The target, the bacterial addiction module toxin RelE: MRPERPLLWVASSKRDYREFPSRVQDGFGFELYLAQTGQHPPSAKPLRGFGSGTLELVEDFDGDTYRTVYTVRFGEAIYVLHAFKKKSKRGIKTPQSDIDLIRRRLRDAEQDHAQRFKKESKR

The starting design, a 64-residue minibinder: MTVRERKFEITKALAAELGLGGEQDIKDLRKLFSFYTDELIAKMTPEKIANYFILHLKWLEAQQ

Backbone model:
């Protein structure tokens, strides 16, 4: 039994996630729950170019592809970095603007983690 | 084993665990399968997917 880690949302990621269809939120919500308890979500794959511990969840619904990127790199919490919809699954790469946003929010998560858990690391 | 055959094995494993039989159970199964691509179904054992279906149903119930 592994304690459930808190799920922390960077910048507008929660608001963007909340705009997904409820069916998509149900799927990703369960997969994020699995990650919080230390289990591997079925659709999770490492996001290439972001080191270890940053993963992408994927769900197709009603002809659209939805993605949620999170990181487990900072052991005390799961940080959700970005939630977005892609036009089509067929061959369209993640836009550079989304990549740049994920990279910036990974830095924001690192800073938040250092501030939020600074006192707890004193032991 | 084909994806269709694997889906049938997942359904059998769930029926053995939960006693599926109603029209609502069929709708629940259709929803749960919609979260899995054919690629995932081909890669994972039917038993593992069935266990995730059970966990997913319990999680959804807890969210209301």
């Amino acid at each position: 039994m592994r304690p459930e880690r808190p799920l922390l949302w960077v910048a507008s990621s929660k608001r963007d996630y909340r705009e997904f269809p409820s069916r998509v939120q149900d799927g990703f919500g369960f997969e994020l729950y699995l990650a919080q308890t230390g289990q591997h979500p079925p659709s999770a794959k490492p996001l290439r170019g972001f080191g270890s511990g940053t993963l992408e969840l994927v769900e197709d619904f009603d002809g659209d592809t939805y993605r949620t990127v999170y990181t487990v790199r900072f052991g005390e919490a799961i940080y959700v970095l970005h939630a977005f919809k892609k036009k089509s699954k067929r061959g369209i790469k993640t836009p550079q603007s989304d990549i740049d946003l994920i990279r910036r929010r990974l830095r924001d998560a690192e800073q938040d983690h250092a501030q939020r858990f600074k006192k707890e690391s004193k032991r | 084993m084909t994806v269709r055959e694997r889906k049938f094995e997942i359904t059998k494993a769930l029926a053995a665990e939960l006693g599926l039989g109603g029209e609502q159970d069929i709708k629940d199964l259709r929803k749960l399968f919609s979260f899995y691509t054919d690629e995932l179904i081909a890669k994972m054992t039917p038993e593992k997917i069935a266990n995730y279906f059970i966990l997913h149903l319990k999680w959804l119930e807890a969210q209301q």

The site centres on a target helix that presents charged R23, D26 and E31 alongside F30, Y33, L34 and two glycines, G27 and G29. Nearby lie the target's strand residue E59 and a loop bearing Q39, P42, S43 and K45. The binder meets this surface with its second, third and fourth helices and their connecting loops. Every structure and change in binding described here is computed, not measured.

Trial 1 makes L40K and Y52L in the starting design, the first parent sequence. Both old residues rest against target P42, and Y52 also touches target L34 and hydrogen-bonds to the H40 backbone. The pair is predicted to render the binder far more potent and is carried forward. K40 adds a hydrogen bond to the target's P42 backbone, while L52 keeps only L34. Binder L32 and F35 now reach target F30, and binder Y36 hydrogen-bonds to target E31, as contacts with target R23 and E59 fall away. A smaller residue at 52 may let the binder settle differently, though neither mutation is tested alone.

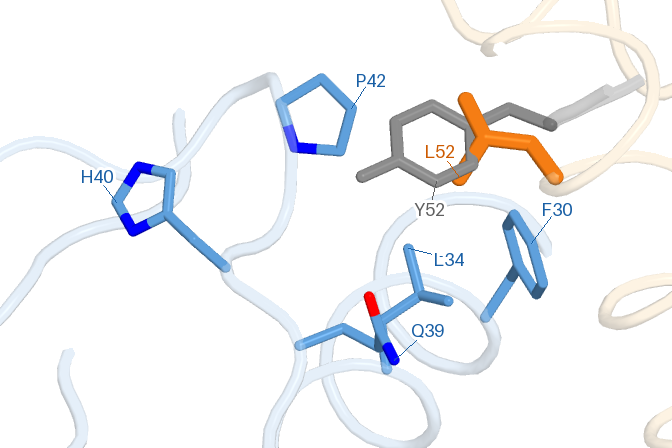
Y52L near target F30, L34, Q39, H40 and P42, with the old side chain gray, the new orange and target residues blue. Throughout, dashed lines are the polar contacts of just the one model drawn; the text goes by what most predictions agree on, which may be fewer bonds.

Trial 2 combines Y36F and M44Q. Both loop residues touch target P42, and Y36 also bonds to target E31. Put simply, the binder is expected to stick far less tightly. No reliable bound arrangement emerges. Phenylalanine lacks the hydrogen-bonding hydroxyl, and glutamine is a more polar neighbour for proline, so either could be responsible.

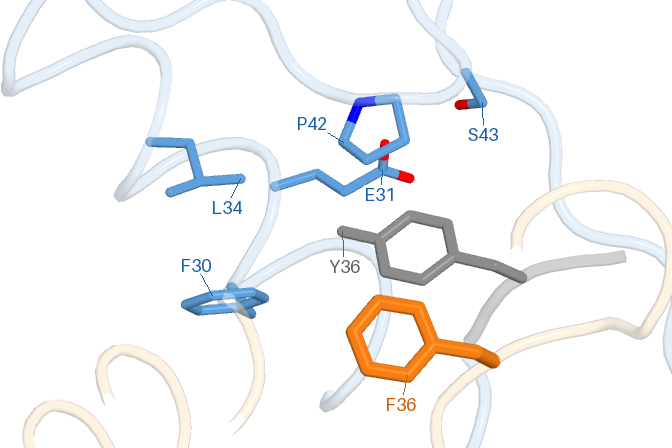
Y36F beside target F30, E31, L34, P42 and S43.

Trial 3 makes K31R and K58G. K31 forms a salt bridge with target D26, while K58 only grazes target Y33. This form has a much weaker predicted grip than the parent sequence. R31 keeps the bridge but approaches the target's positive R23, and binder L52 leaves target L34. Charge repulsion may contribute, as may glycine's tendency to loosen a helix.

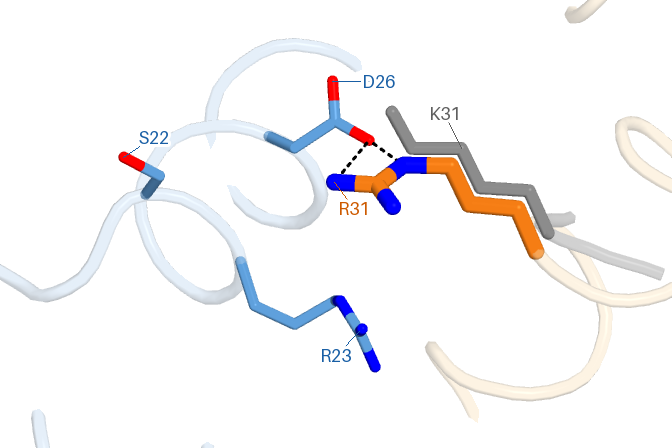
K31R beside target S22, R23 and D26.

Trial 4 pairs K31N with Y36M, changing the partners of target D26 and E31. Computed target engagement is greatly reduced, and the binder's placement becomes uncertain. Asparagine has no charge and methionine no hydroxyl, so both acidic groups probably lose a favourable interaction.

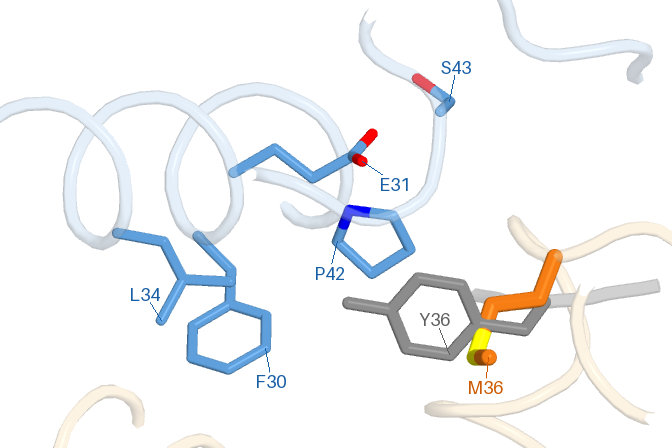
Y36M beside target F30, E31, L34, P42 and S43.

Trial 5 introduces L55W and W59Q. L55 touches target F30 and L34, while W59 spreads over target D26, G29, F30 and Y33. The interface is predicted to become much weaker, with no dependable geometry. Glycine leaves room for a flat ring against the target helix, which glutamine would cover poorly; tryptophan at 55 may also be too large.

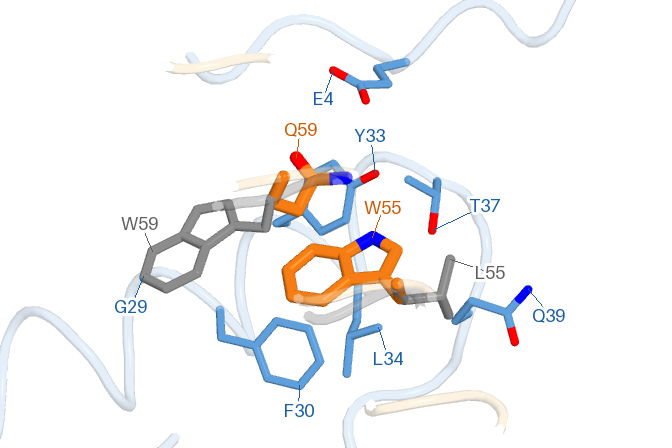
L55W and W59Q overlaid on the parent pose, near target G29, F30, Y33 and L34.

Trial 6 tries L52F and W59Y, altering the leucine on target L34 and the same broad tryptophan. The mutations are expected to leave the binder far less potent. F52 adds target F30 and P42, and Y59 loses target D26. Binder L32 and F35 leave target F30 as contacts with target R23 return. This resembles the starting arrangement, suggesting that a ring at 52 changes how the second helix sits.

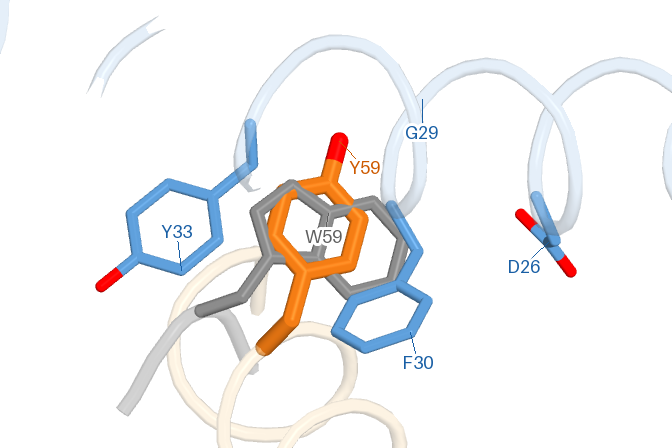
W59Y against target D26, G29, F30 and Y33.

Trial 7 makes Y36A and W59K, replacing the rings that meet target E31 and P42 and the patch around G29. In the model, the binder sticks far less tightly and finds no clear position. Alanine is probably too short, and lysine too narrow and polar, to cover those surfaces.

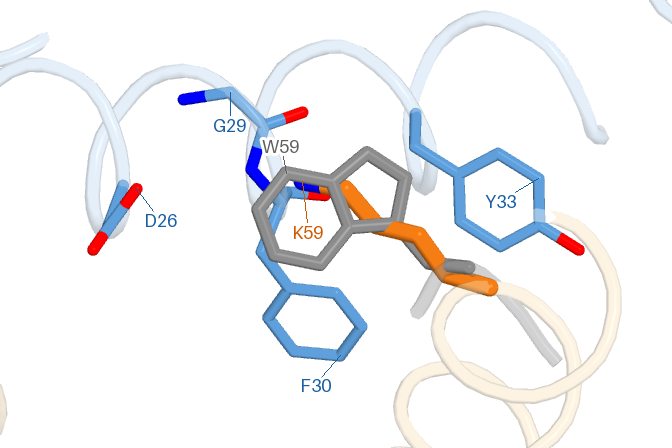
W59K overlaid on the parent pose, with target D26, G29, F30 and Y33.

Trial 8 combines N51K and H56F. N51 has no lasting target contact, and H56 lies against target F30. This form is predicted to grip more tightly and becomes the parent sequence, retaining K40 and L52. K51 still has no steady partner, and F56 still meets target F30. A less polar ring plausibly suits that phenylalanine better, although an indirect contribution from K51 cannot be excluded.

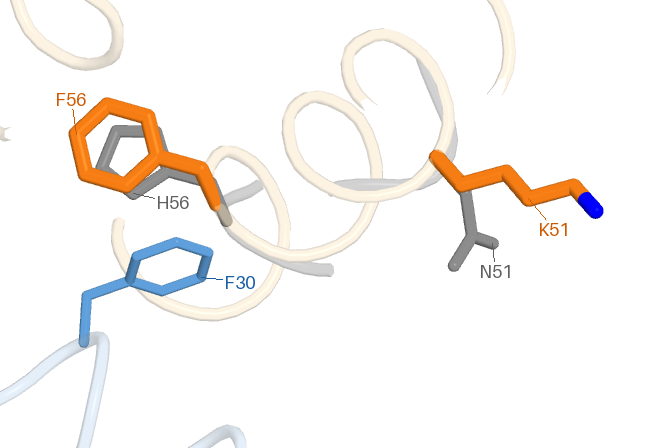
H56F and N51K, shown with target F30.

Trial 9 introduces K31W and L52Q at the salt bridge to target D26 and the contact with target L34. Predicted engagement falls sharply, leaving no trustworthy structure to inspect. Tryptophan cannot form the ion pair, and glutamine is likely a poor match for a leucine surface.

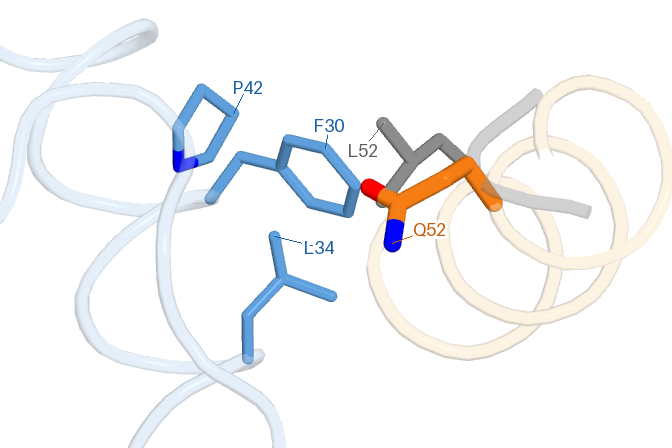
L52Q near target F30, L34 and P42.

Trial 10 makes K40E and F56I. In the current parent sequence, K40 sits near the like charge of target K45, and F56 touches target F30. The modelled interface becomes much weaker. E40 just brushes target P42 and I56 keeps F30, but binder Y36 loses target E31. That loss may outweigh a new hydrogen bond from binder W59 to the target's G29 backbone.

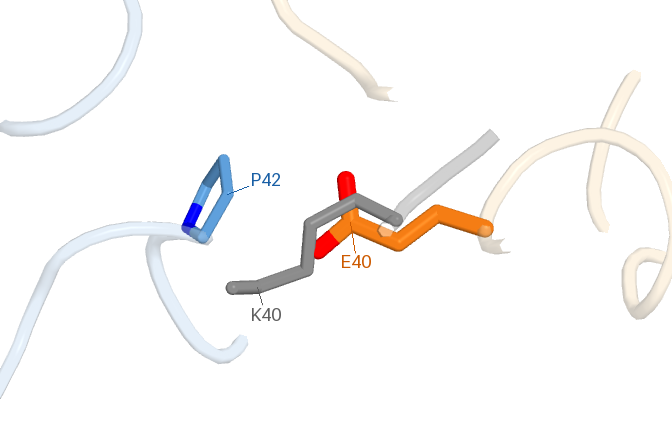
K40E near target P42, with the parent binder overlaid on the new pose.

Trial 11 pairs Y36I with F56D, changing the partners of target E31, P42 and F30. These are predicted to make the binder far less potent, and no convincing complex results. Isoleucine cannot supply tyrosine's hydrogen bond, and burying aspartate against an aromatic ring is probably costly.

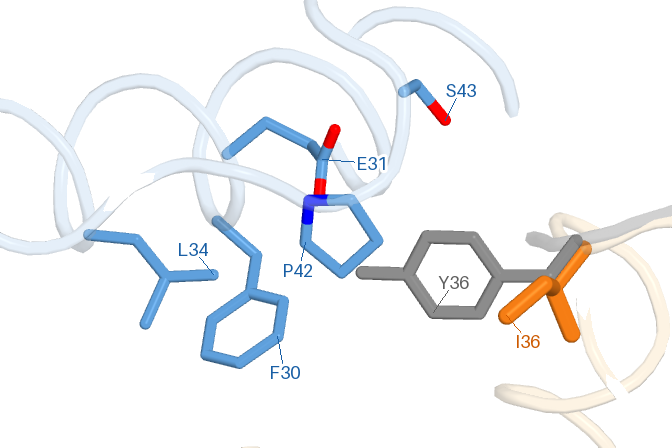
Y36I overlaid on the parent pose, with target F30, E31, L34, P42 and S43.

Trial 12 makes F35T and Y36I. F35 covers target D26, G27 and F30, next to Y36 on target E31 and P42. The binder is expected to stick much less tightly, and its orientation is unresolved. Two short, branched side chains probably cannot span the surface covered by the adjacent rings.

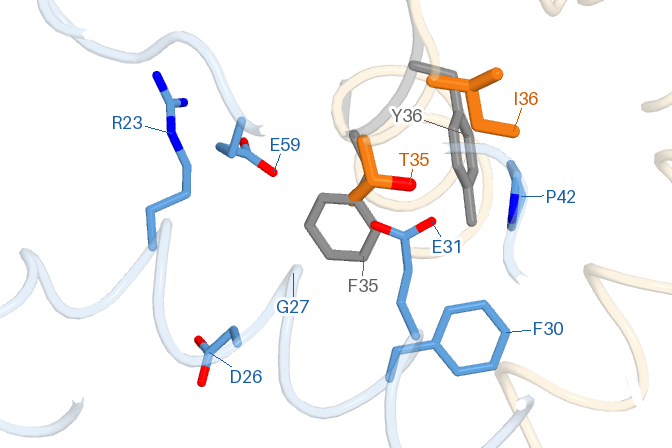
F35T and Y36I near target D26, G27, F30, E31 and P42.

Trial 13 combines K40E, near target K45, with I49R, at a position lacking steady target contact. This form has a far weaker computed grip. Neither new residue holds a contact, so the interface offers no clear explanation. Arginine might disturb the binder's own packing, or glutamate might be unfavourable at 40 despite removing a like-charge pair.

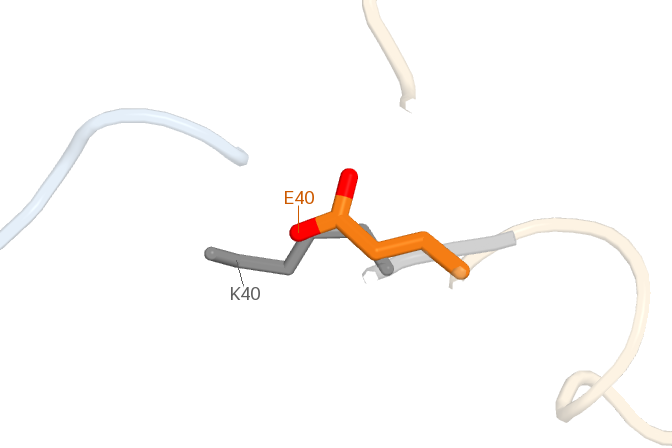
K40E, with the parent binder overlaid on the new pose.

Trial 14 introduces F35Q and W59T, replacing the rings over target G27 and G29, both of which also touch F30. Predicted engagement is greatly reduced, with no well-defined binding mode. The likely cost is the loss of broad nonpolar cover over the target helix.

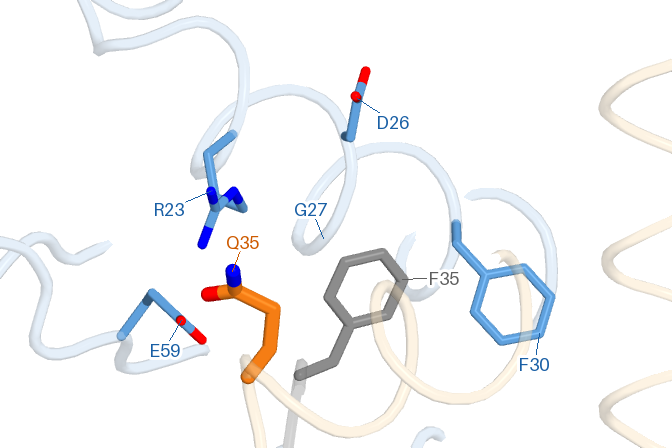
F35Q overlaid on the parent pose, with target R23, D26, G27, F30 and E59.

Trial 15 makes L55F and W59F. L55 now touches target F30, Y33 and L34, beside W59 on the target's G29 patch. The predicted interface becomes neither appreciably stronger nor weaker, and the parent sequence stays. F55 adds target Q39, binder L52 reaches target P42, and F59 loses only target D26. Tryptophan thus seems replaceable by a smaller ring, at least alongside F55.

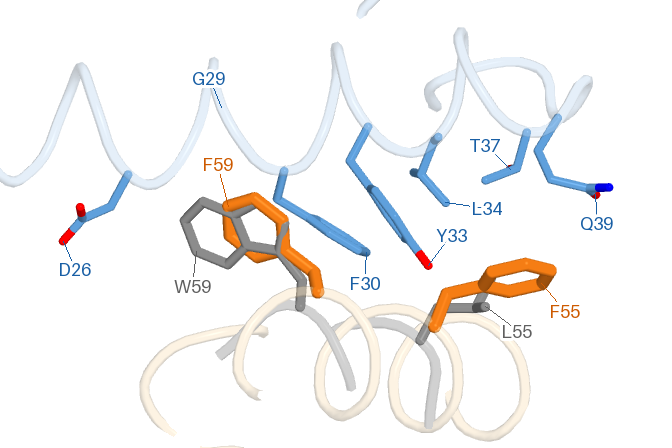
L55F and W59F near target D26, G29, F30, Y33, L34 and Q39.

Trial 16 tries M44Y and K58W. M44 rests on target P42, and K58 skims target Y33. The pair is expected to render the binder far less potent. The complex is too uncertain for contacts to explain this, though either bulky ring might crowd a space that suits a flexible chain.

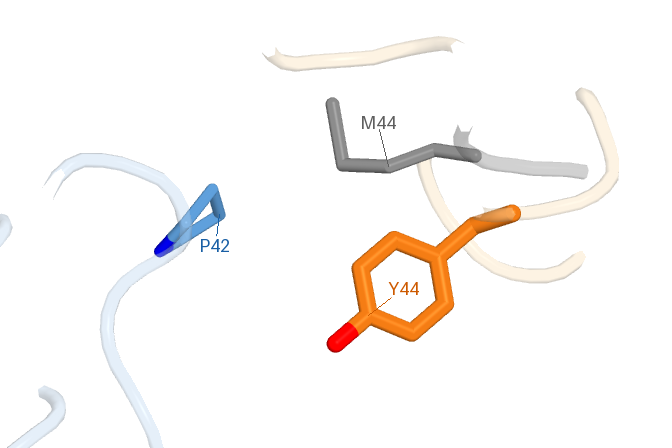
M44Y overlaid on the parent pose, beside target P42.

Trial 17 combines F35S and L52F, changing the ring over target G27 and the leucine on target L34. The modelled binder sticks far less tightly. F52 adds target Q39 and P42, but S35 has no steady partner, binder K31 loses its salt bridge, and binder L55 leaves target F30. Gains along the loop apparently cannot replace the hold on the helix.

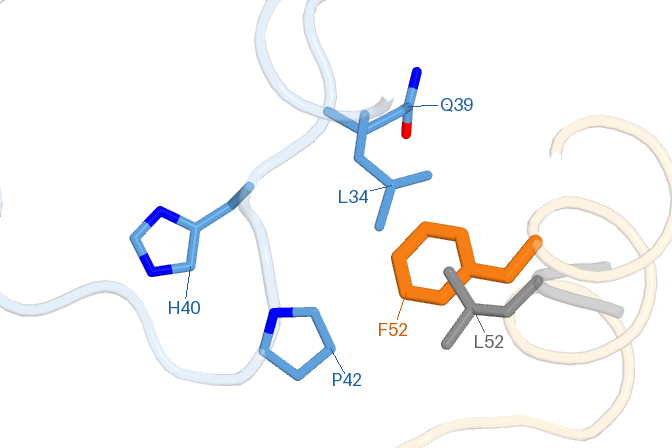
L52F near target L34, Q39, H40 and P42.

Trial 18 makes L55I and A62L. L55 meets target F30, Y33 and L34, whereas A62 has no regular contact. This form is predicted to grip about as tightly as the parent sequence and is not kept. I55 retains those partners and adds target M1, while L62 reaches target Y33. Such peripheral additions seem to bring little net benefit.

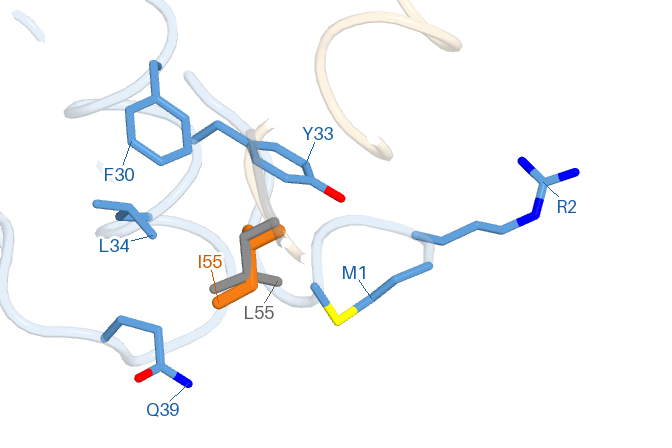
L55I near target M1, F30, Y33 and L34.

Trial 19 introduces L52M and L55K at the two leucines touching target L34. The computed interface becomes much weaker, and the binder cannot be placed reliably. A charge at 55 probably suits this nonpolar patch poorly, although methionine's share is unknown.

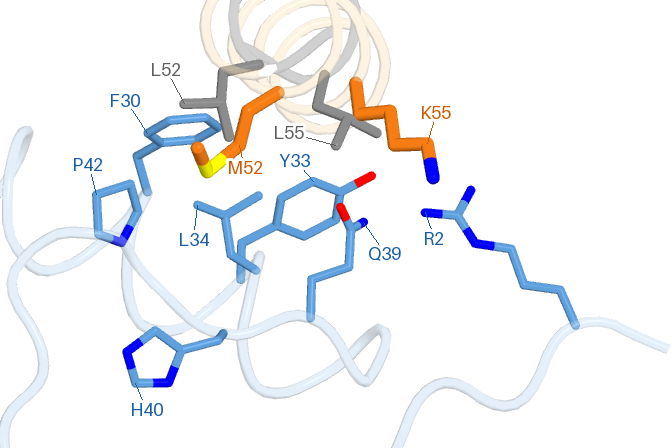
L55K and L52M overlaid on the parent pose, near target F30, Y33, L34 and P42.

The best design carries L40K, N51K, Y52L and H56F and is predicted to bind far better than the start: MTVRERKFEITKALAAELGLGGEQDIKDLRKLFSFYTDEKIAKMTPEKIAKLFILFLKWLEAQQ

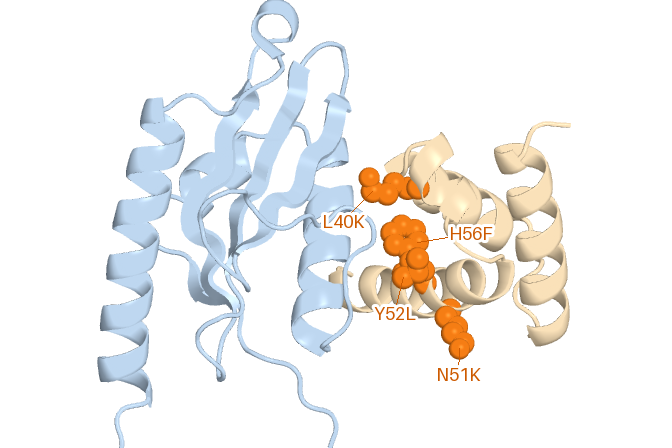
The final complex, with the target pale blue, the binder pale orange and side chains that differ from the start as orange spheres.

The predictions favour a binder that surrounds target F30 with nonpolar side chains, here L32, F35, L55, F56 and W59. Rings at binder positions 35 and 59 lie over the target's glycines, and leucine at 52 meets target L34. Two polar interactions flank this core: binder K31 with target D26, and binder Y36 with target E31. Binder Y36 and M44 also cover target P42. There is some latitude at binder position 55, where phenylalanine and isoleucine appear in comparable designs, and for phenylalanine at 59.

Because the mutations come in pairs, individual preferences remain inferences. The predictions nevertheless argue against replacing binder Y36, putting small polar or charged residues into the nonpolar core, restoring a ring at 52, or placing glutamate at 40. They favour keeping the target helix closely covered and its acidic residues paired over adding contacts at the rim.